Engineer: The target is a bacterial YgjP-like metallopeptidase domain-containing protein: MAEQQQKSDFKKRVRYWAEKLEVKVVWLGVRPMRNKWASCSTNGHLNFNTELLELDRDLWDYVIVHELLHFFVPNHGKLWKSLMRAHLGDYEKMEERVLKKGRERGRPDFRHRQGHRLP

The starting design is a 90-residue minibinder: EISEEEEEEEKEKLKRLMRSLIRIARKATSEPENRQFLKLVEEIVDNSDTYSAKDLREILKDFFEFLRRRFGKSPAFKEIKRKYEKVMNQ

Folding the sequences together gives this model.
């Protein structure tokens, strides 16, 4: 019951950001995933790890925007960082909190192990 | 002091290049995603007072890679590449 509400809230947040960034989301799933928080295919299929539902809402924004911006910028260079800051402010504090949660769950830094690249 | 003036002149040159590339790309696409991203980059340029010239060069390199991927088959890309290389390869 609480998980169903959190999943609904999370999906609404993804749609909010996708609309704001004008990214076409063809498919949106929230499902268990191994060793990554999220993935995006070149045809607009987005999947997010159900473990994200246990995070604070501001951390949802970090993961969502991180993934959506890879639609435009495939790496974590200065442009990607500038866009993250423009939309989330001091996103690096959010990033550190997400990495800490990953380590606590035995999931390594997904930034170093996941190459979410969009065409 | 004089280094600060040279820094600001370099930053203005880089901003002018970014705006020129945005303008060319905007005319070359009707795709809403591409047009939205160009708007986001333009907002970075408009709010770039805190960036160093080095930062702007790195942003420009990433932006050019986006243009290459999305506009590489467009007739406009020849002009985009020419303008970019004229400034960035000095």
């Amino acid at each position: 019951m609480a998980e169903q509400q959190q999943k609904s809230d999370f999906k609404k947040r993804v749609r909010y950001w996708a609309e704001k960034l004008e990214v076409k989301v063809v498919w949106l799933g929230v499902r268990p995933m191994r060793n990554k928080w999220a993935s995006c295919s070149t045809n607009g299929h987005l999947n997010f790890n159900t473990e994200l539902l246990e995070l604070d809402r501001d951390l949802w924004d970090y993961v969502i925007v991180h993934e959506l911006l890879h639609f435009f910028v495939p790496n974590h260079g200065k442009l990607w960082k500038s866009l993250m800051r423009a939309h989330l402010g001091d996103y690096e504090k959010m990033e550190e909190r997400v990495l800490k949660k990953g380590r606590e769950r035995g999931r390594p830094d997904f930034r170093h192990r996941q190459g979410h690249r969009l065409p | 002091e004089i280094s600060e003036e040279e820094e600001e002149e370099e930053k203005e040159k880089l901003k002018r290049l970014m705006r020129s590339l945005i303008r060319i790309a905007r005319k070359a696409t009707s795709e809403p995603e591409n047009r939205q991203f160009l708007k986001l980059v333009e907002e970075i340029v408009d709010n770039s007072d805190t960036y160093s010239a080095k930062d702007l060069r790195e942003i420009l390199k990433d932006f050019f890679e986006f243009l290459r991927r999305r506009f590489g088959k467009s007739p406009a890309f020849k002009e985009i590449k020419r303008k970019y290389e004229k400034v960035m390869n000095q």

How does it sit?

Analyst: Every structure and binding verdict here is a prediction from modelling, not a measurement. The binder's second helix lays Phe37, Leu40 and Ile44 on a largely hydrophobic target surface that includes Phe72, Val73, Leu79, Leu83 and His87. Its third helix runs past the target's Lys78 and Leu79 toward Phe72, while the binder's Tyr51, in a loop, hydrogen-bonds to the target's Ser82. This design is our first reference.

Engineer: Is the interaction likely to be reinforced by mutating glutamate 33 to aspartate, phenylalanine 37 to arginine and aspartate 62 to glycine?

Analyst: No, it is likely undermined severely, and no reliable pose emerges. In the reference, Phe37 nestles among the target's Phe72, Val73, Leu79 and Leu83, Asp62 hydrogen-bonds to the target backbone, and Glu33 only grazes the surface. Burying a charge and removing those bonds could both hurt, but their effects can't be separated.

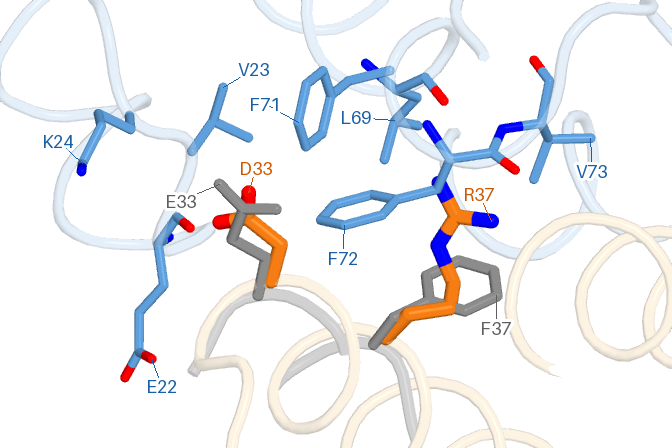
Phenylalanine 37 to arginine and glutamate 33 to aspartate, overlaid on the reference pose near target Glu22, Phe72 and Val73, with old side chains gray, new ones orange and target residues blue. The close-ups each come from a single predicted structure, whose polar contacts are dashed; only those that persist from model to model count as bonds in the text.

Engineer: Does the aspartate 49 to glycine candidate lose or gain affinity?

Analyst: Neither, by prediction. This binder loop position makes no lasting contact with the target as either residue.

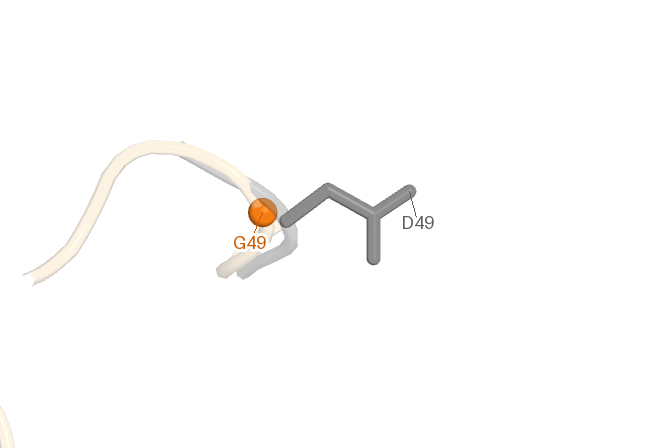
Aspartate 49 to glycine, with no target residue near enough to draw.

Engineer: Is leucine 17 to valine worth synthesizing for tighter binding?

Analyst: Yes, it is predicted to bind better, and it becomes the reference. Neither side chain, in the binder's first helix, keeps in touch with the target, so the contacts don't explain the gain.

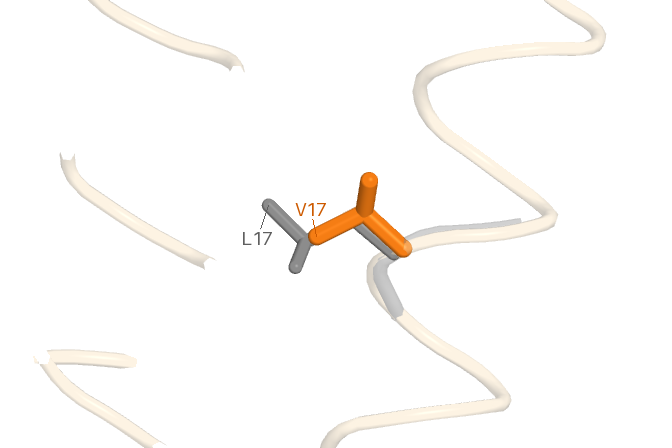
Leucine 17 to valine, with no target residue within drawing range.

Engineer: Would glutamate 58 to serine hurt how the binder sticks?

Analyst: No, it likely has no real effect. Both residues lean from the third helix against the target's Lys78, which suggests this negative charge is dispensable. The reference keeps glutamate.

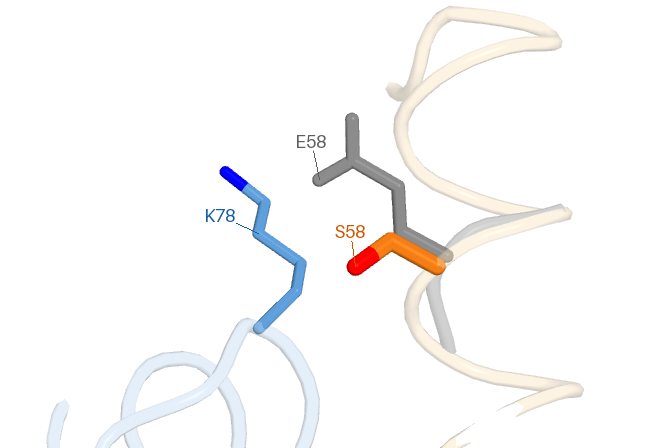
Glutamate 58 to serine, beside target Lys78.

Engineer: With glutamine 36 to valine, phenylalanine 37 to valine and isoleucine 44 to glutamate, would binding get stronger?

Analyst: No, it is expected to weaken drastically, with no dependable pose. The reference rests Gln36 on the target's Glu22, and Ile44 on Ser82 and Leu83. Shrinking Phe37 while putting a charge beside that leucine plausibly spoils the hydrophobic face, though no single mutation can be blamed.

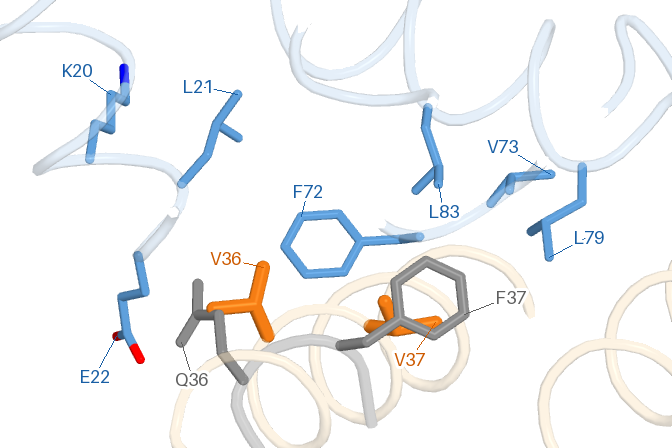
Phenylalanine 37 to valine and glutamine 36 to valine, near target Leu21, Glu22, Phe72 and Leu79.

Engineer: Is isoleucine 59 to tryptophan likely to reinforce the interaction?

Analyst: No, it likely undermines it badly. Tryptophan meets the target's Lys78 and Leu79 from the third helix just as isoleucine does, so the contacts alone don't account for it. Perhaps the large ring fits poorly in a space suited to a compact, branched side chain.

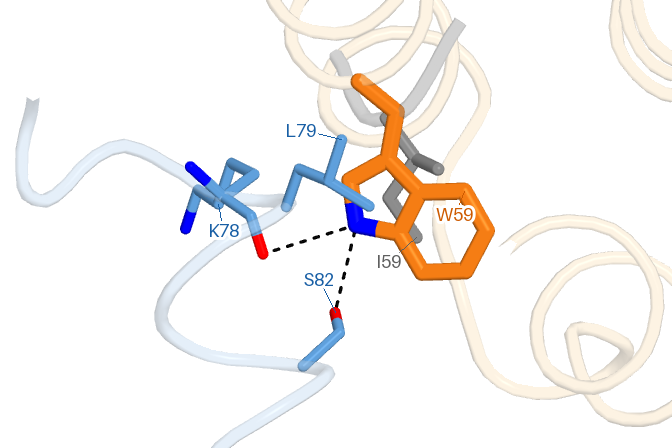
Isoleucine 59 to tryptophan, by target Lys78, Leu79 and Ser82.

Engineer: Do tyrosine 51 to serine, aspartate 55 to tyrosine and isoleucine 59 to leucine together gain or lose affinity?

Analyst: They lose a great deal of predicted affinity. Ser51 no longer reaches the target. Tyr55 takes over the hydrogen bond to Ser82 but gives up aspartate's salt bridge with Lys78, and Leu59 holds only Leu79. The binder's Leu40 picks up the target's Leu83, yet I suspect the looser grip on Lys78 outweighs that.

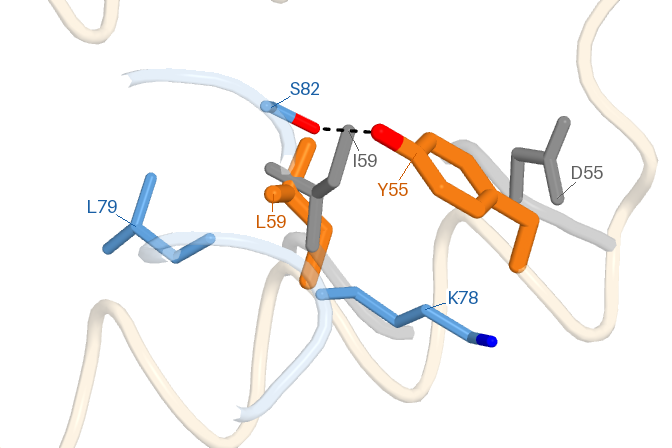
Isoleucine 59 to leucine and aspartate 55 to tyrosine, with target Lys78, Leu79 and Ser82.

Engineer: Is leucine 40 to methionine worth making?

Analyst: Yes, binding is predicted to improve, and this becomes the reference. From the second helix, leucine reaches just the target's His87, whereas methionine also touches Leu21 and Phe72. Its longer, flexible chain probably fills hydrophobic space that leucine leaves open.

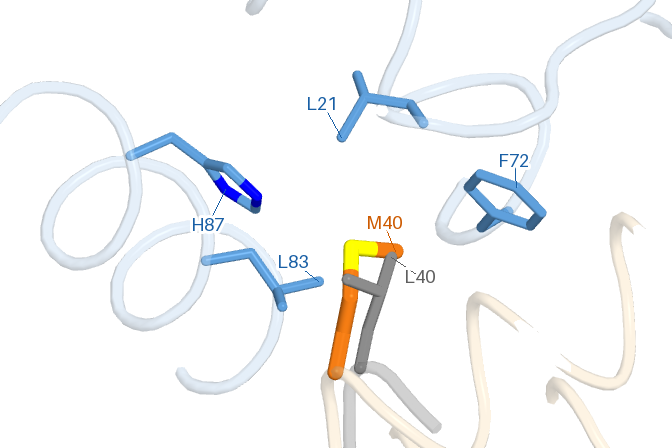
Leucine 40 to methionine, among target Leu21, Phe72, Leu83 and His87.

Engineer: Would proline 32 to lysine hurt binding?

Analyst: No, the prediction shows little change, so proline stays. At the interface's edge, either residue only brushes the target's Glu22, and the added positive charge forms no salt bridge.

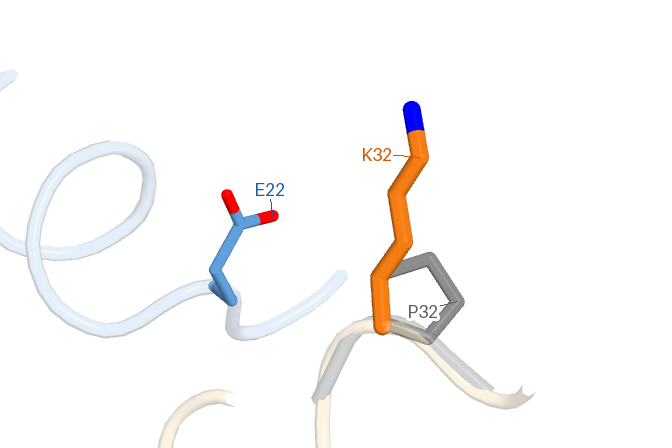
Proline 32 to lysine, near target Glu22.

Engineer: If the binder carried glutamate 33 to aspartate, glutamine 36 to lysine and glutamate 65 to glycine, would it bind more strongly?

Analyst: Yes, it is predicted to, and all three enter the reference. Asp33 keeps glutamate's contacts with the target's Glu22 and Phe72. Lys36 stays against Leu21 and Glu22 but loses glutamine's hydrogen bond to the Lys20 backbone. The binder's position 65 stays clear of the target. A positive charge near Glu22 may help, but the contacts show no obvious gain, and the credit belongs to the set.

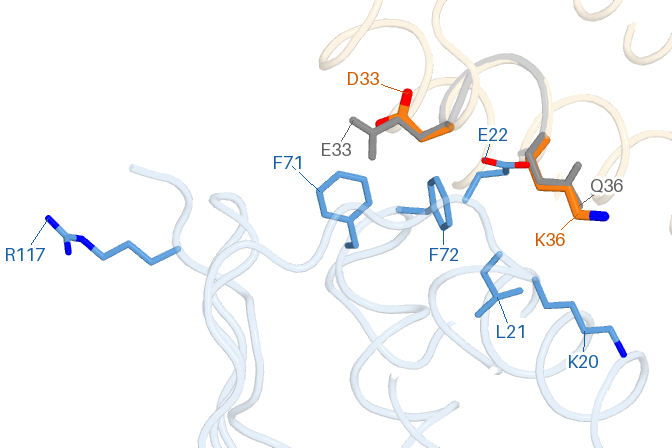
Glutamine 36 to lysine and glutamate 33 to aspartate, near target Lys20, Leu21, Glu22 and Phe72.

Engineer: Does phenylalanine 37 to asparagine reinforce the interaction?

Analyst: No, it likely undermines it heavily. Asparagine retains the target's Phe72 but loses Val73, Leu79 and Leu83. Elsewhere in the binder, Met40 gains Leu83 and Val41 gains Phe72, while Asp33 slips off Phe72. A small polar group apparently can't replace the ring in this greasy pocket.

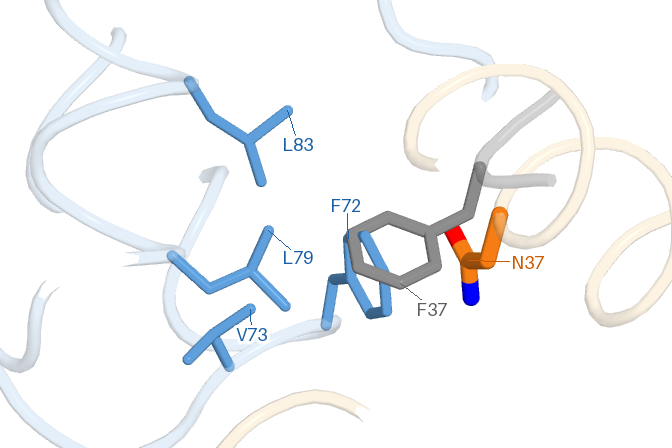
Phenylalanine 37 to asparagine, facing target Phe72, Val73, Leu79 and Leu83.

Engineer: Does isoleucine 59 to alanine lose or gain affinity?

Analyst: It loses predicted affinity. Alanine scarcely reaches the target's Lys78 and Leu79, where isoleucine sits snugly, although the binder's Val41 now meets Leu79. Together with the tryptophan result, this suggests the site needs a hydrophobic side chain of intermediate size.

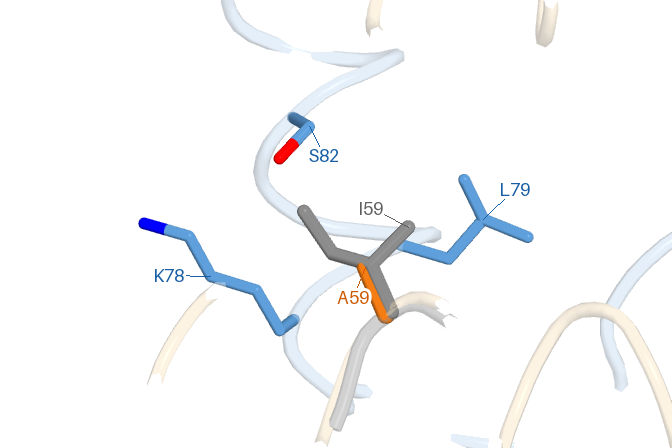
Isoleucine 59 to alanine, opposite target Lys78, Leu79 and Ser82.

Engineer: Is a candidate with aspartate 33 to alanine, tyrosine 51 to asparagine and isoleucine 59 to tyrosine worth synthesizing?

Analyst: No, it probably binds far worse. Tyr59 keeps the target's Lys78 and Leu79 and adds a hydrogen bond to Ser82, but Asn51 loses that bond and Ala33 loses Glu22. The binder's Phe37 also leaves Leu79, and Met40 trades His87 for Leu83. The new ring may disturb neighboring packing, though the other mutations could contribute.

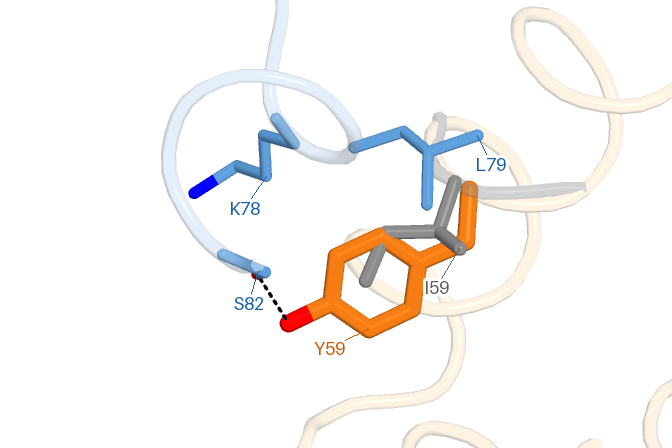
Isoleucine 59 to tyrosine, alongside target Lys78, Leu79 and Ser82.

Engineer: Would phenylalanine 37 to glutamate hurt how it sticks?

Analyst: Yes, it is predicted to hurt greatly, leaving no trustworthy pose. The pocket formed by the target's Phe72, Val73, Leu79 and Leu83 presumably offers a carboxylate nothing in return for shedding its water.

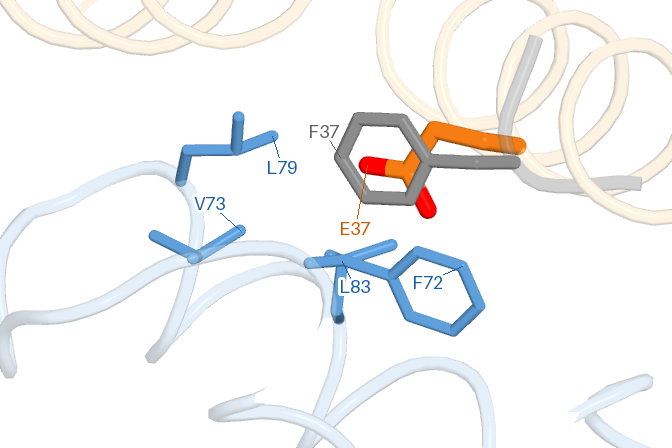
Phenylalanine 37 to glutamate, with target Phe72, Val73, Leu79 and Leu83.

Engineer: Would aspartate 33 to lysine, tyrosine 51 to threonine and aspartate 62 to tyrosine strengthen binding?

Analyst: No, modelled binding weakens sharply. Lys33 withdraws to the fringe of the target's Glu22 and Phe72, and Thr51 drops the bond to Ser82. Tyr62 lies against Asn75, Gly77 and Leu79 but forfeits aspartate's hydrogen bonds to the Lys78 and Leu79 backbone. The binder's Met40 gains Leu83. The added packing seemingly can't repay the lost polar bonds, though individual costs are unclear.

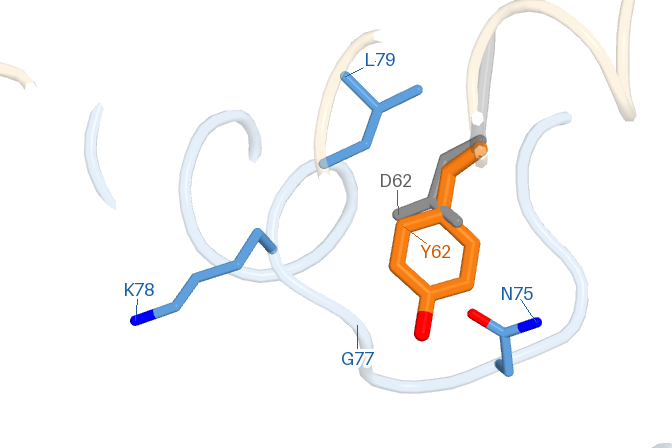
Aspartate 62 to tyrosine, near target Asn75, Gly77, Lys78 and Leu79.

Engineer: Is proline 32 to arginine likely to reinforce the interaction?

Analyst: No, it likely leaves it as is, so the reference stands. Arginine forms a salt bridge with the target's Glu22, which proline merely skims. As with lysine, a charge at this edge seems to add little, perhaps because water competes for it.

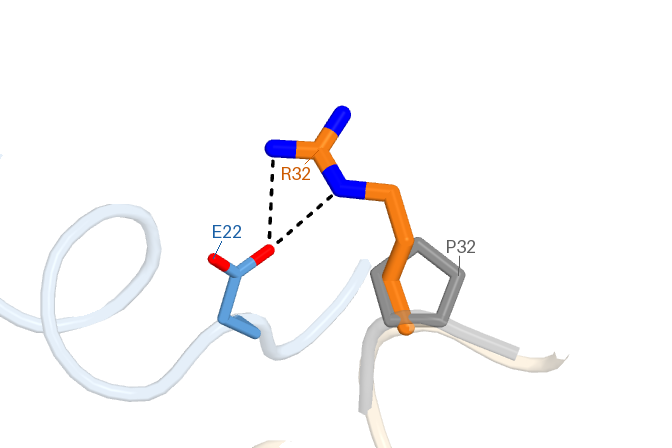
Proline 32 to arginine, next to target Glu22.

Engineer: Which design comes out best overall?

Analyst: The one carrying leucine 17 to valine, glutamate 33 to aspartate, glutamine 36 to lysine, leucine 40 to methionine and glutamate 65 to glycine. It is predicted to bind far better than the start, with a confidently modelled interface. Its sequence is: EISEEEEEEEKEKLKRVMRSLIRIARKATSEPDNRKFLKMVEEIVDNSDTYSAKDLREILKDFFGFLRRRFGKSPAFKEIKRKYEKVMNQ

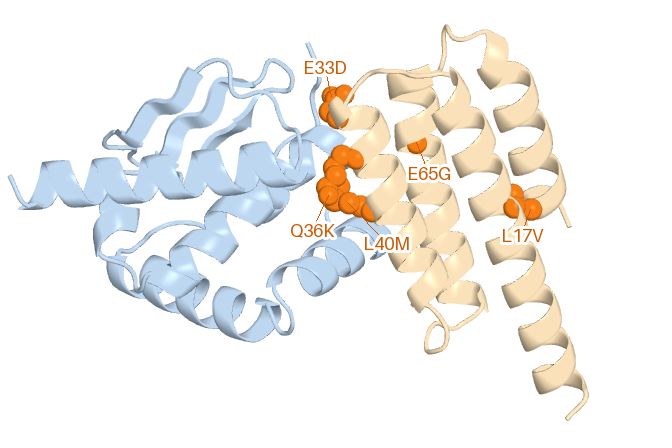
The final complex, with the target pale blue, the binder pale orange and side chains that differ from the start as orange spheres.

Engineer: So what does this target want from a binder?

Analyst: The predictions favor a closely fitted hydrophobic center: phenylalanine at binder position 37 in the pocket around the target's Phe72 and Leu79, flexible methionine at 40 spanning Leu21, Phe72 and His87, and medium-sized isoleucine at 59 against Lys78 and Leu79. The binder's Ile44 and Phe66 extend that surface.

Around it, they favor keeping the binder's polar anchors: Tyr51 to the target's Ser82, Asp55 to Lys78, and Asp62 to the backbone of Lys78 and Leu79. That evidence is less direct, since those positions change only in combinations. The binder's Asp33 and Lys36 belong to a favored set near the target's Glu22, while its Arg69 and Arg70 bond to the target backbone but go untested.

The predictions argue against polar or charged residues at binder position 37, against very small or bulky ones at 59, and against trading polar anchors for aromatic packing. The mutations tried at 32, 49 and 58 make little difference.